Q: An exposed phenylalanine sits on a loop of the Veg protein from Bacillota, the target of this minibinder.

Target: MGEREELIRIRSALEKSVGQKVRLTAKKGRKKAVVRHGVIEETFPSIFTVKLDNTIEQLPSSSRRVSYSYTDILTKVIEIAKC

Starting binder: MITIESVVDLAKILRNNFRDGDITPEQARRYLGDLRELMKEFPGDENRYLYREAKDIAREFIREIEENQ

The predicted pose of the binder on its target:
Amino acid sequence: MGEREELIRIRSALEKSVGQKVRLTAKKGRKKAVVRHGVIEETFPSIFTVKLDNTIEQLPSSSRRVSYSYTDILTKVIEIAKC
Amino acid sequence: MITIESVVDLAKILRNNFRDGDITPEQARRYLGDLRELMKEFPGDENRYLYREAKDIAREFIREIEENQ
Repeated sequence: MGEREELIRIRSALEKSVGQKVRLTAKKGRKKAVVRHGVIEETFPSIFTVKLDNTIEQLPSSSRRVSYSYTDILTKVIEIAKC
Repeated sequence: MITIESVVDLAKILRNNFRDGDITPEQARRYLGDLRELMKEFPGDENRYLYREAKDIAREFIREIEENQ
């Protein structure tokens, strides 16, 4: 019961945050966390995308895009913070 | 607004995220399911080329997930 309500809140928060600069921390499970920075680009019913900053490792014009589900925020597989 | 072009783009992003190791096989299976549900929103005048492209990408993604098992 509470998990579905929390997913709804997470999705709504992400929908309102399109265009927001964020820091994403993704846990690899067996090792360390990976930190990425970008802008929330687009939301789908279960998945959102982030356009990553072309920073340290990737200078080329091609910007890298990543996607995560709202479930992964719920389960703390990824953490997201405004910056 | 979600368009068939957006769905093709999402399919490419998901496939690339899996290829790059950004998501696990378990995440990939869930995301593939979400993609397939989204594709059902475009069954009618399905702009035959774009819908087919999304389907082809999804099939390739399925094969890659299965090979990782």

How do they meet?

A: The binder's first two helices lie against that residue, F44, and the nearby strands. Every structure and outcome here is predicted, with no laboratory measurement. Each variant mutates the parent, the best binder so far.

Q: Take S to Q at position 6 and D to P at 34. S6 hydrogen-bonds to target E42 and touches F44; D34 rests on target S46 and I47. Is this predicted to bind better?

A: No, predicted worse. Both replacements keep those contacts, but binder L14 leaves target I47 and binder D20 loses its salt bridge to R64. Proline may distort helix 2.

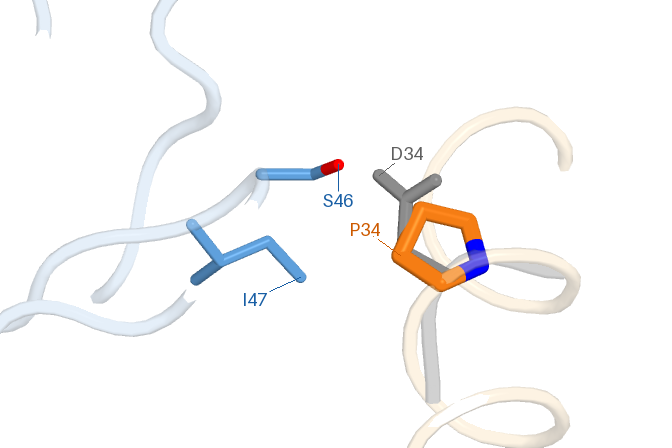
D to P at 34 beside target S46 and I47, with the old side chain gray, the new orange and target residues blue. Throughout, dashed lines are the polar contacts of just the one model drawn; the discussion ignores those that don't recur across predictions.

Q: Next come S to T at 6, I to F at 13, L to A at 14 and Q to M at 27. I13 contacts target R65 and V66, L14 meets I47, and Q27 hydrogen-bonds to D72. Should I expect a boost?

A: No, expect a steep decline, with no reliable binding arrangement. Altered packing and a lost hydrogen bond could both contribute.

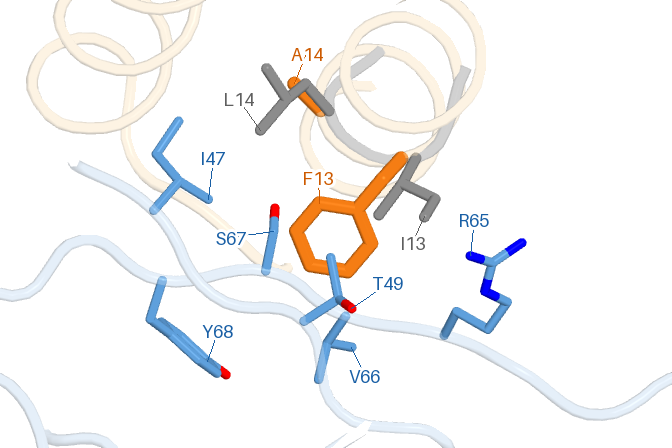
I to F at 13 and L to A at 14, overlaid on the parent's pose near target I47, R65 and V66.

Q: Is D to P at 34 alone, beside target S46 and I47, harmful or helpful?

A: Harmful, the prediction says. Proline keeps both contacts, but binder L14 again leaves I47. Lacking a backbone amide hydrogen, proline may unsettle this parent's helix.

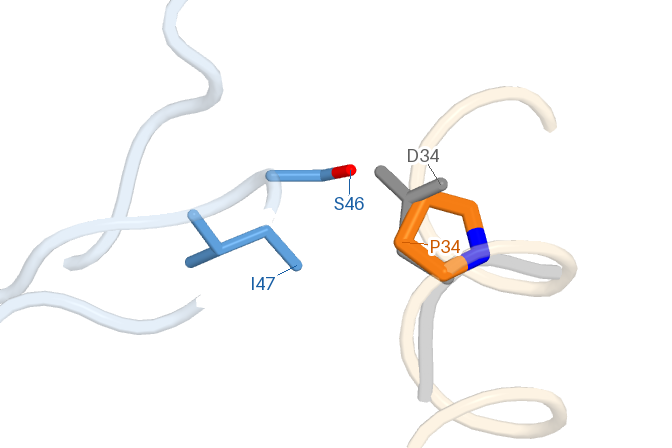
D to P at 34 beside target S46 and I47.

Q: Consider M to L at 1, I to K at 23, Y to F at 31 and L to Q at 38. M1 grazes target E42, and I23 grazes S67. Y31 lies against I47 and Y68 and hydrogen-bonds to D72 and the S69 backbone; L38 covers F44 and P45. Is association less stable?

A: Yes, predicted much less stable, with no dependable placement. Losing a hydroxyl and making hydrophobic positions polar are both plausible causes.

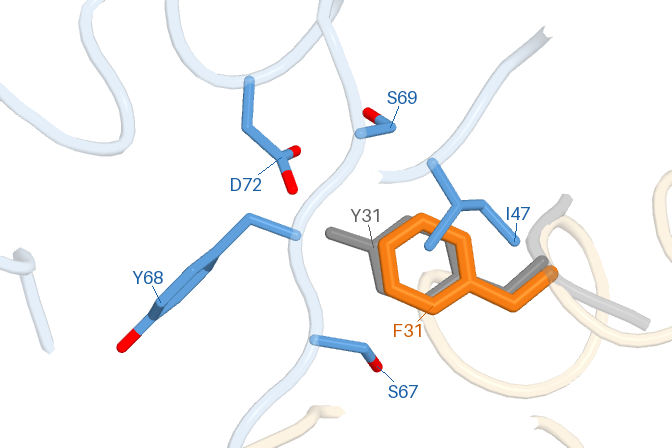
Y to F at 31 near target I47, Y68, S69 and D72.

Q: What about Y to F at 31, with D to A at 34, which borders target S46 and I47? Is that the better binder?

A: No, predicted far worse. F31 keeps most of the ring's packing but loses the hydrogen bonds to S69 and D72, while A34 touches only I47. The hydroxyl probably matters, though neither mutation is isolated.

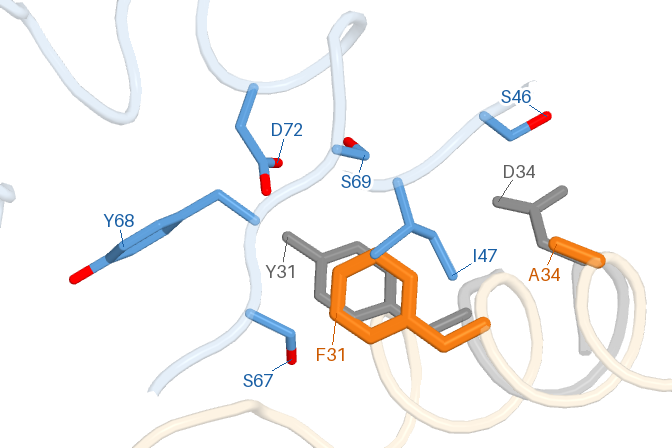
Y to F at 31 and D to A at 34 near target S46, I47, S69 and D72.

Q: Binder G33 has no lasting target contact. Should G to P at 33 boost binding?

A: No, expect a decline. Proline makes no contact either; binder D22 gains target V66 while binder L14 leaves I47. Strain in helix 2 is a possible cause.

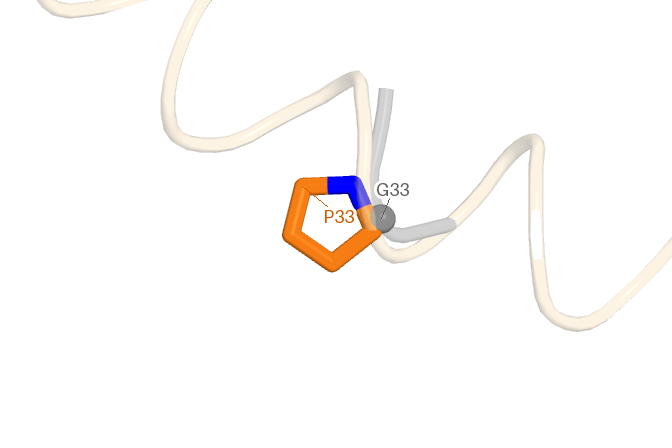
G to P at 33, with no target residue close enough to draw.

Q: Binder D22 forms salt bridges with target R36 and R64. Is D to G at 22 harmful or helpful?

A: Harmful, as modelled. Glycine loses those bridges, although binder I13 gains target T49. The loop probably benefits from a side chain that reaches the arginine patch.

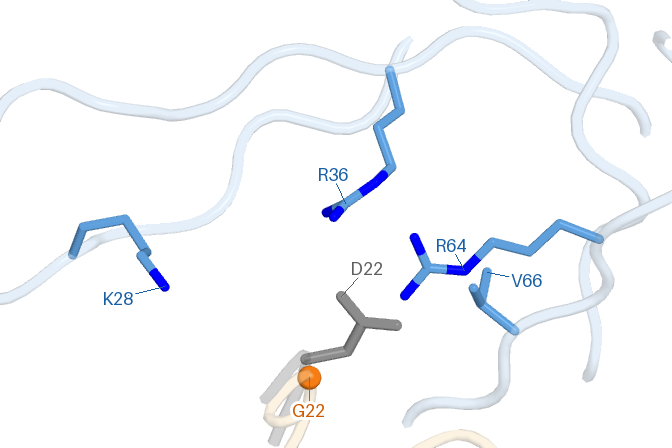
D to G at 22 near target R36 and R64.

Q: Take S to Q at 6, beside target E42 and F44, with D to G at 9, which only brushes target R65. Is association less stable?

A: No, it is predicted to become more stable, making this the new parent. Q6 keeps serine's contacts, G9 has none, and binder D22 gains target V66. Glutamine's longer reach may help, but the mutations share the credit.

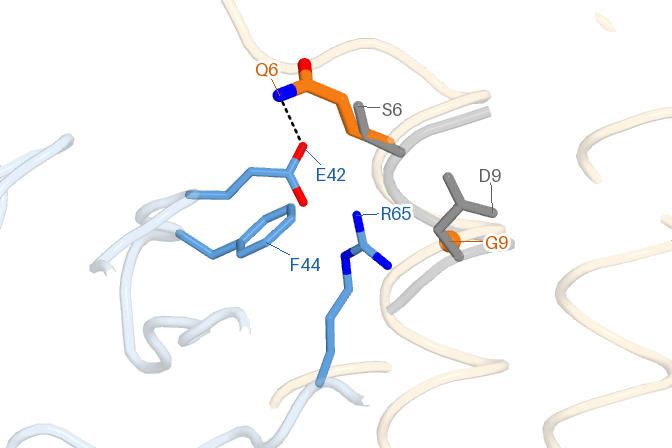
S to Q at 6 and D to G at 9 near target E42, F44 and R65.

Q: Now G to E at 21 and D to Y at 22. G21 skims target K28; D22 pairs with R36 and R64 and touches V66. Is this the better binder?

A: No, predicted comparable, so the parent stays. E21 makes no steady contact, and Y22 lies against R36 and V66. That packing, with new contacts from binder I13 and N16 to target S62, may offset the lost salt bridges.

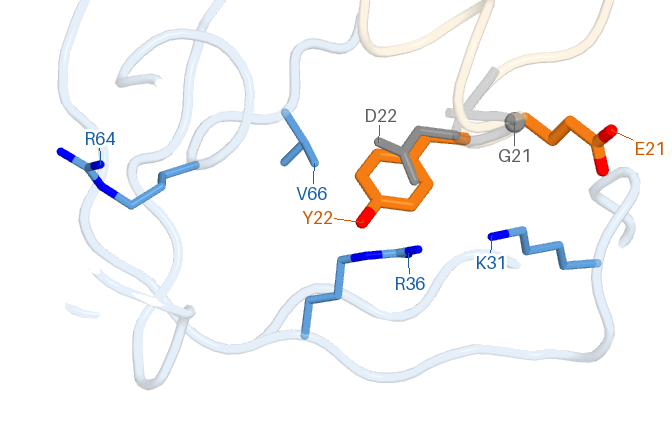
G to E at 21 and D to Y at 22 near target R36, R64 and V66.

Q: Binder L14 leans on target I47. Should I expect L to N at 14 to boost binding?

A: No, expect a large decline. Asparagine trades that contact for a hydrogen bond to target S67. A polar amide probably suits this hydrophobic spot poorly, and may disturb the binder's own packing.

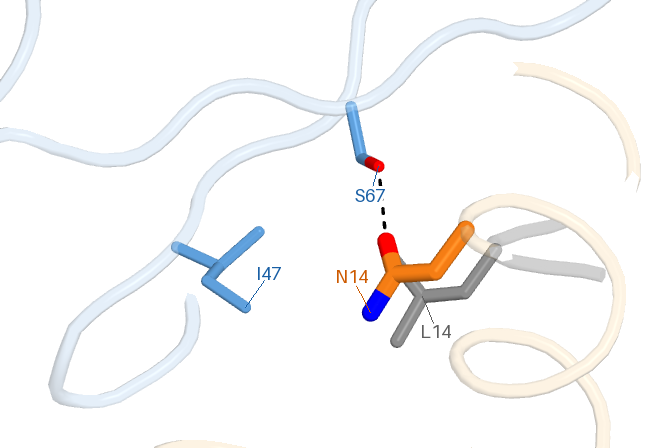
L to N at 14 near target I47 and S67.

Q: Consider E to R at 5, K to R at 12, D to P at 34 and E to R at 67. Only D34 steadily touches the target, at S46 and I47. Harmful or helpful?

A: Helpful, by prediction, and all are carried forward. The arginines make no steady contact, P34 keeps aspartate's partners, and binder L14 loosens from I47. Contacts don't explain the gain. Since this proline hurts the starting design, its surroundings or the added positive charge may matter.

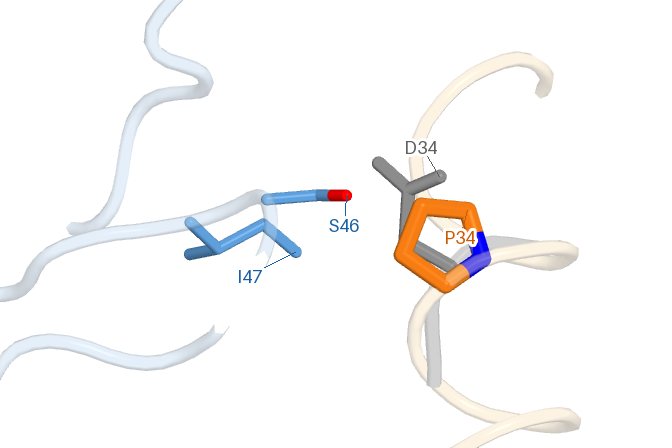
D to P at 34 beside target S46 and I47.

Q: Binder F42 lies in a loop without steady target contact. Does F to H at 42 make association less stable?

A: Yes, predicted less stable. Histidine makes no contact either, and binder L14 regains target I47. Phenylalanine may support the binder's fold.

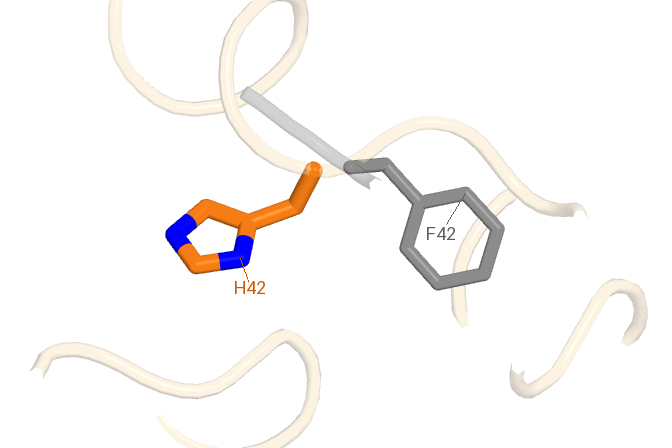
F to H at 42, with no target residue close enough to draw.

Q: Next are I to K at 13, L to S at 14, P to Q at 34 and L to W at 38. I13 meets target T49, R65 and V66; L14 grazes I47 and S67; P34 touches S46 and I47; L38 covers F44 and P45. Is this the better binder?

A: No, predicted far worse, without a credible pose. Polar replacements on helix 1 or tryptophan's bulk could spoil the hydrophobic face.

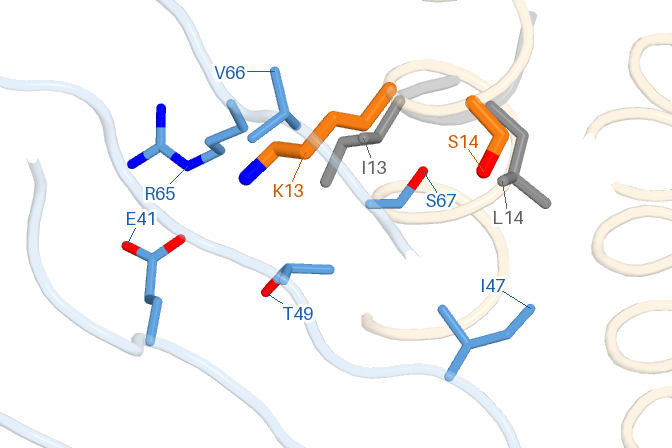
I to K at 13 and L to S at 14, overlaid on the parent's pose near target I47, R65 and V66.

Q: Take L to V at 10, D to A at 22, I to V at 23 and Y to R at 31. L10 touches target F44, D22 meets R36 and V66, I23 meets Y68, and Y31 hydrogen-bonds to S69 and D72. Should I expect a boost?

A: No, expect a sharp decline, with the placement left uncertain. Shorter side chains and the lost ring may weaken several parts of the interface together.

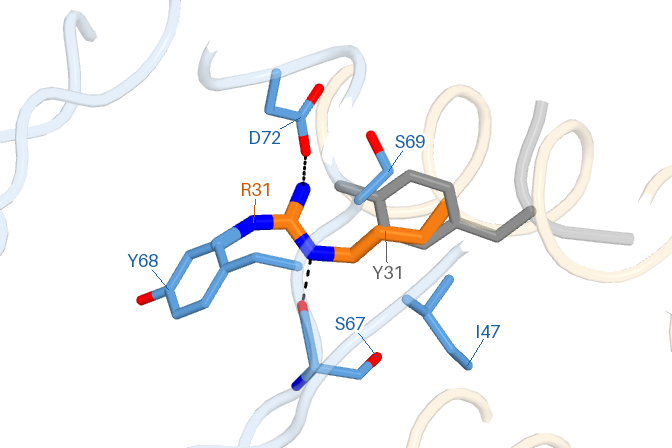
Y to R at 31 near target I47, Y68, S69 and D72.

Q: Binder I62, in helix 3, has no steady target contact. Is I to E at 62 harmful or helpful?

A: Helpful, the prediction says, and it joins the parent. Glutamate makes no contact, while binder N17 loses a hydrogen bond to target S67 and binder P34 leaves I47. The contacts offer no explanation.

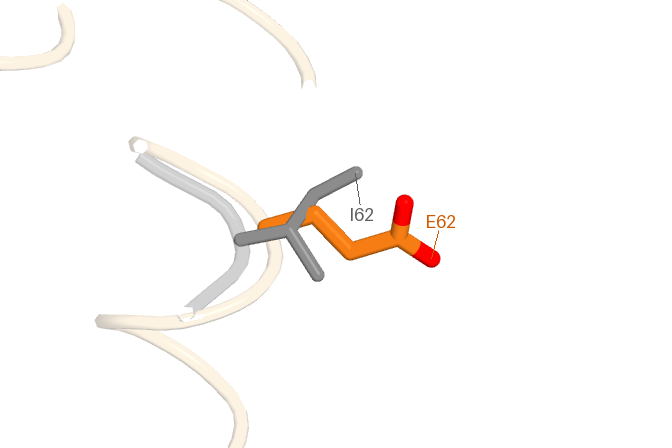
I to E at 62, with no target residue close enough to draw.

Q: Consider Y to R at 31 and G to H at 44. Y31 lies against target I47 and Y68 and hydrogen-bonds to S69 and D72; binder G44 has no steady contact. Is association less stable?

A: Yes, predicted less stable. R31 keeps I47 and Y68, forms a salt bridge with D72 and hydrogen-bonds to S67 instead of S69. The binder's loop loses contacts with target K28, V66 and Y68. Arginine may fit less well than tyrosine, though H44, which makes no contact, could also contribute.

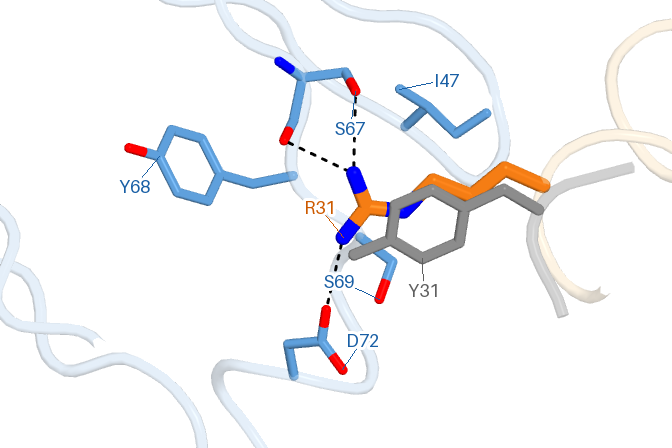
Y to R at 31 near target S67, Y68, S69 and D72.

Q: Which design comes out best?

A: The parent carrying R5, Q6, G9, R12, P34, E62 and R67. It has a confidently modelled interface and is predicted to bind far better than the start.

Final binder: MITIRQVVGLARILRNNFRDGDITPEQARRYLGPLRELMKEFPGDENRYLYREAKDIAREFEREIERNQ

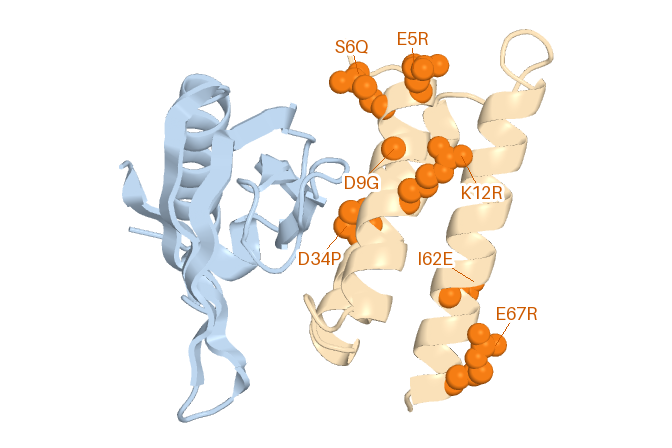
The final complex, target pale blue and binder pale orange, with side chains that differ from the start as orange spheres.

Q: What does this target want from a binder?

A: The predictions favor hydrophobic side chains at binder positions 2, 10 and 38 around target F44, at 13 against R65 and V66, and at 14 near I47. Tyrosine at 31 supplies both a ring for I47 and Y68 and hydrogen bonds to S69 and D72.

Polar contacts surround these: binder Q6 to target E42, N17 to the strand backbone, and Q27 and R30 to D72. Binder D20 and D22 suit the target's arginine patch, though tyrosine at 22 is tolerated alongside E21.

The predictions argue against a polar residue at 14, glycine at 22, proline at 33, histidine at 42 and, less directly, replacing Y31. Proline at 34 appears to depend on its accompanying mutations.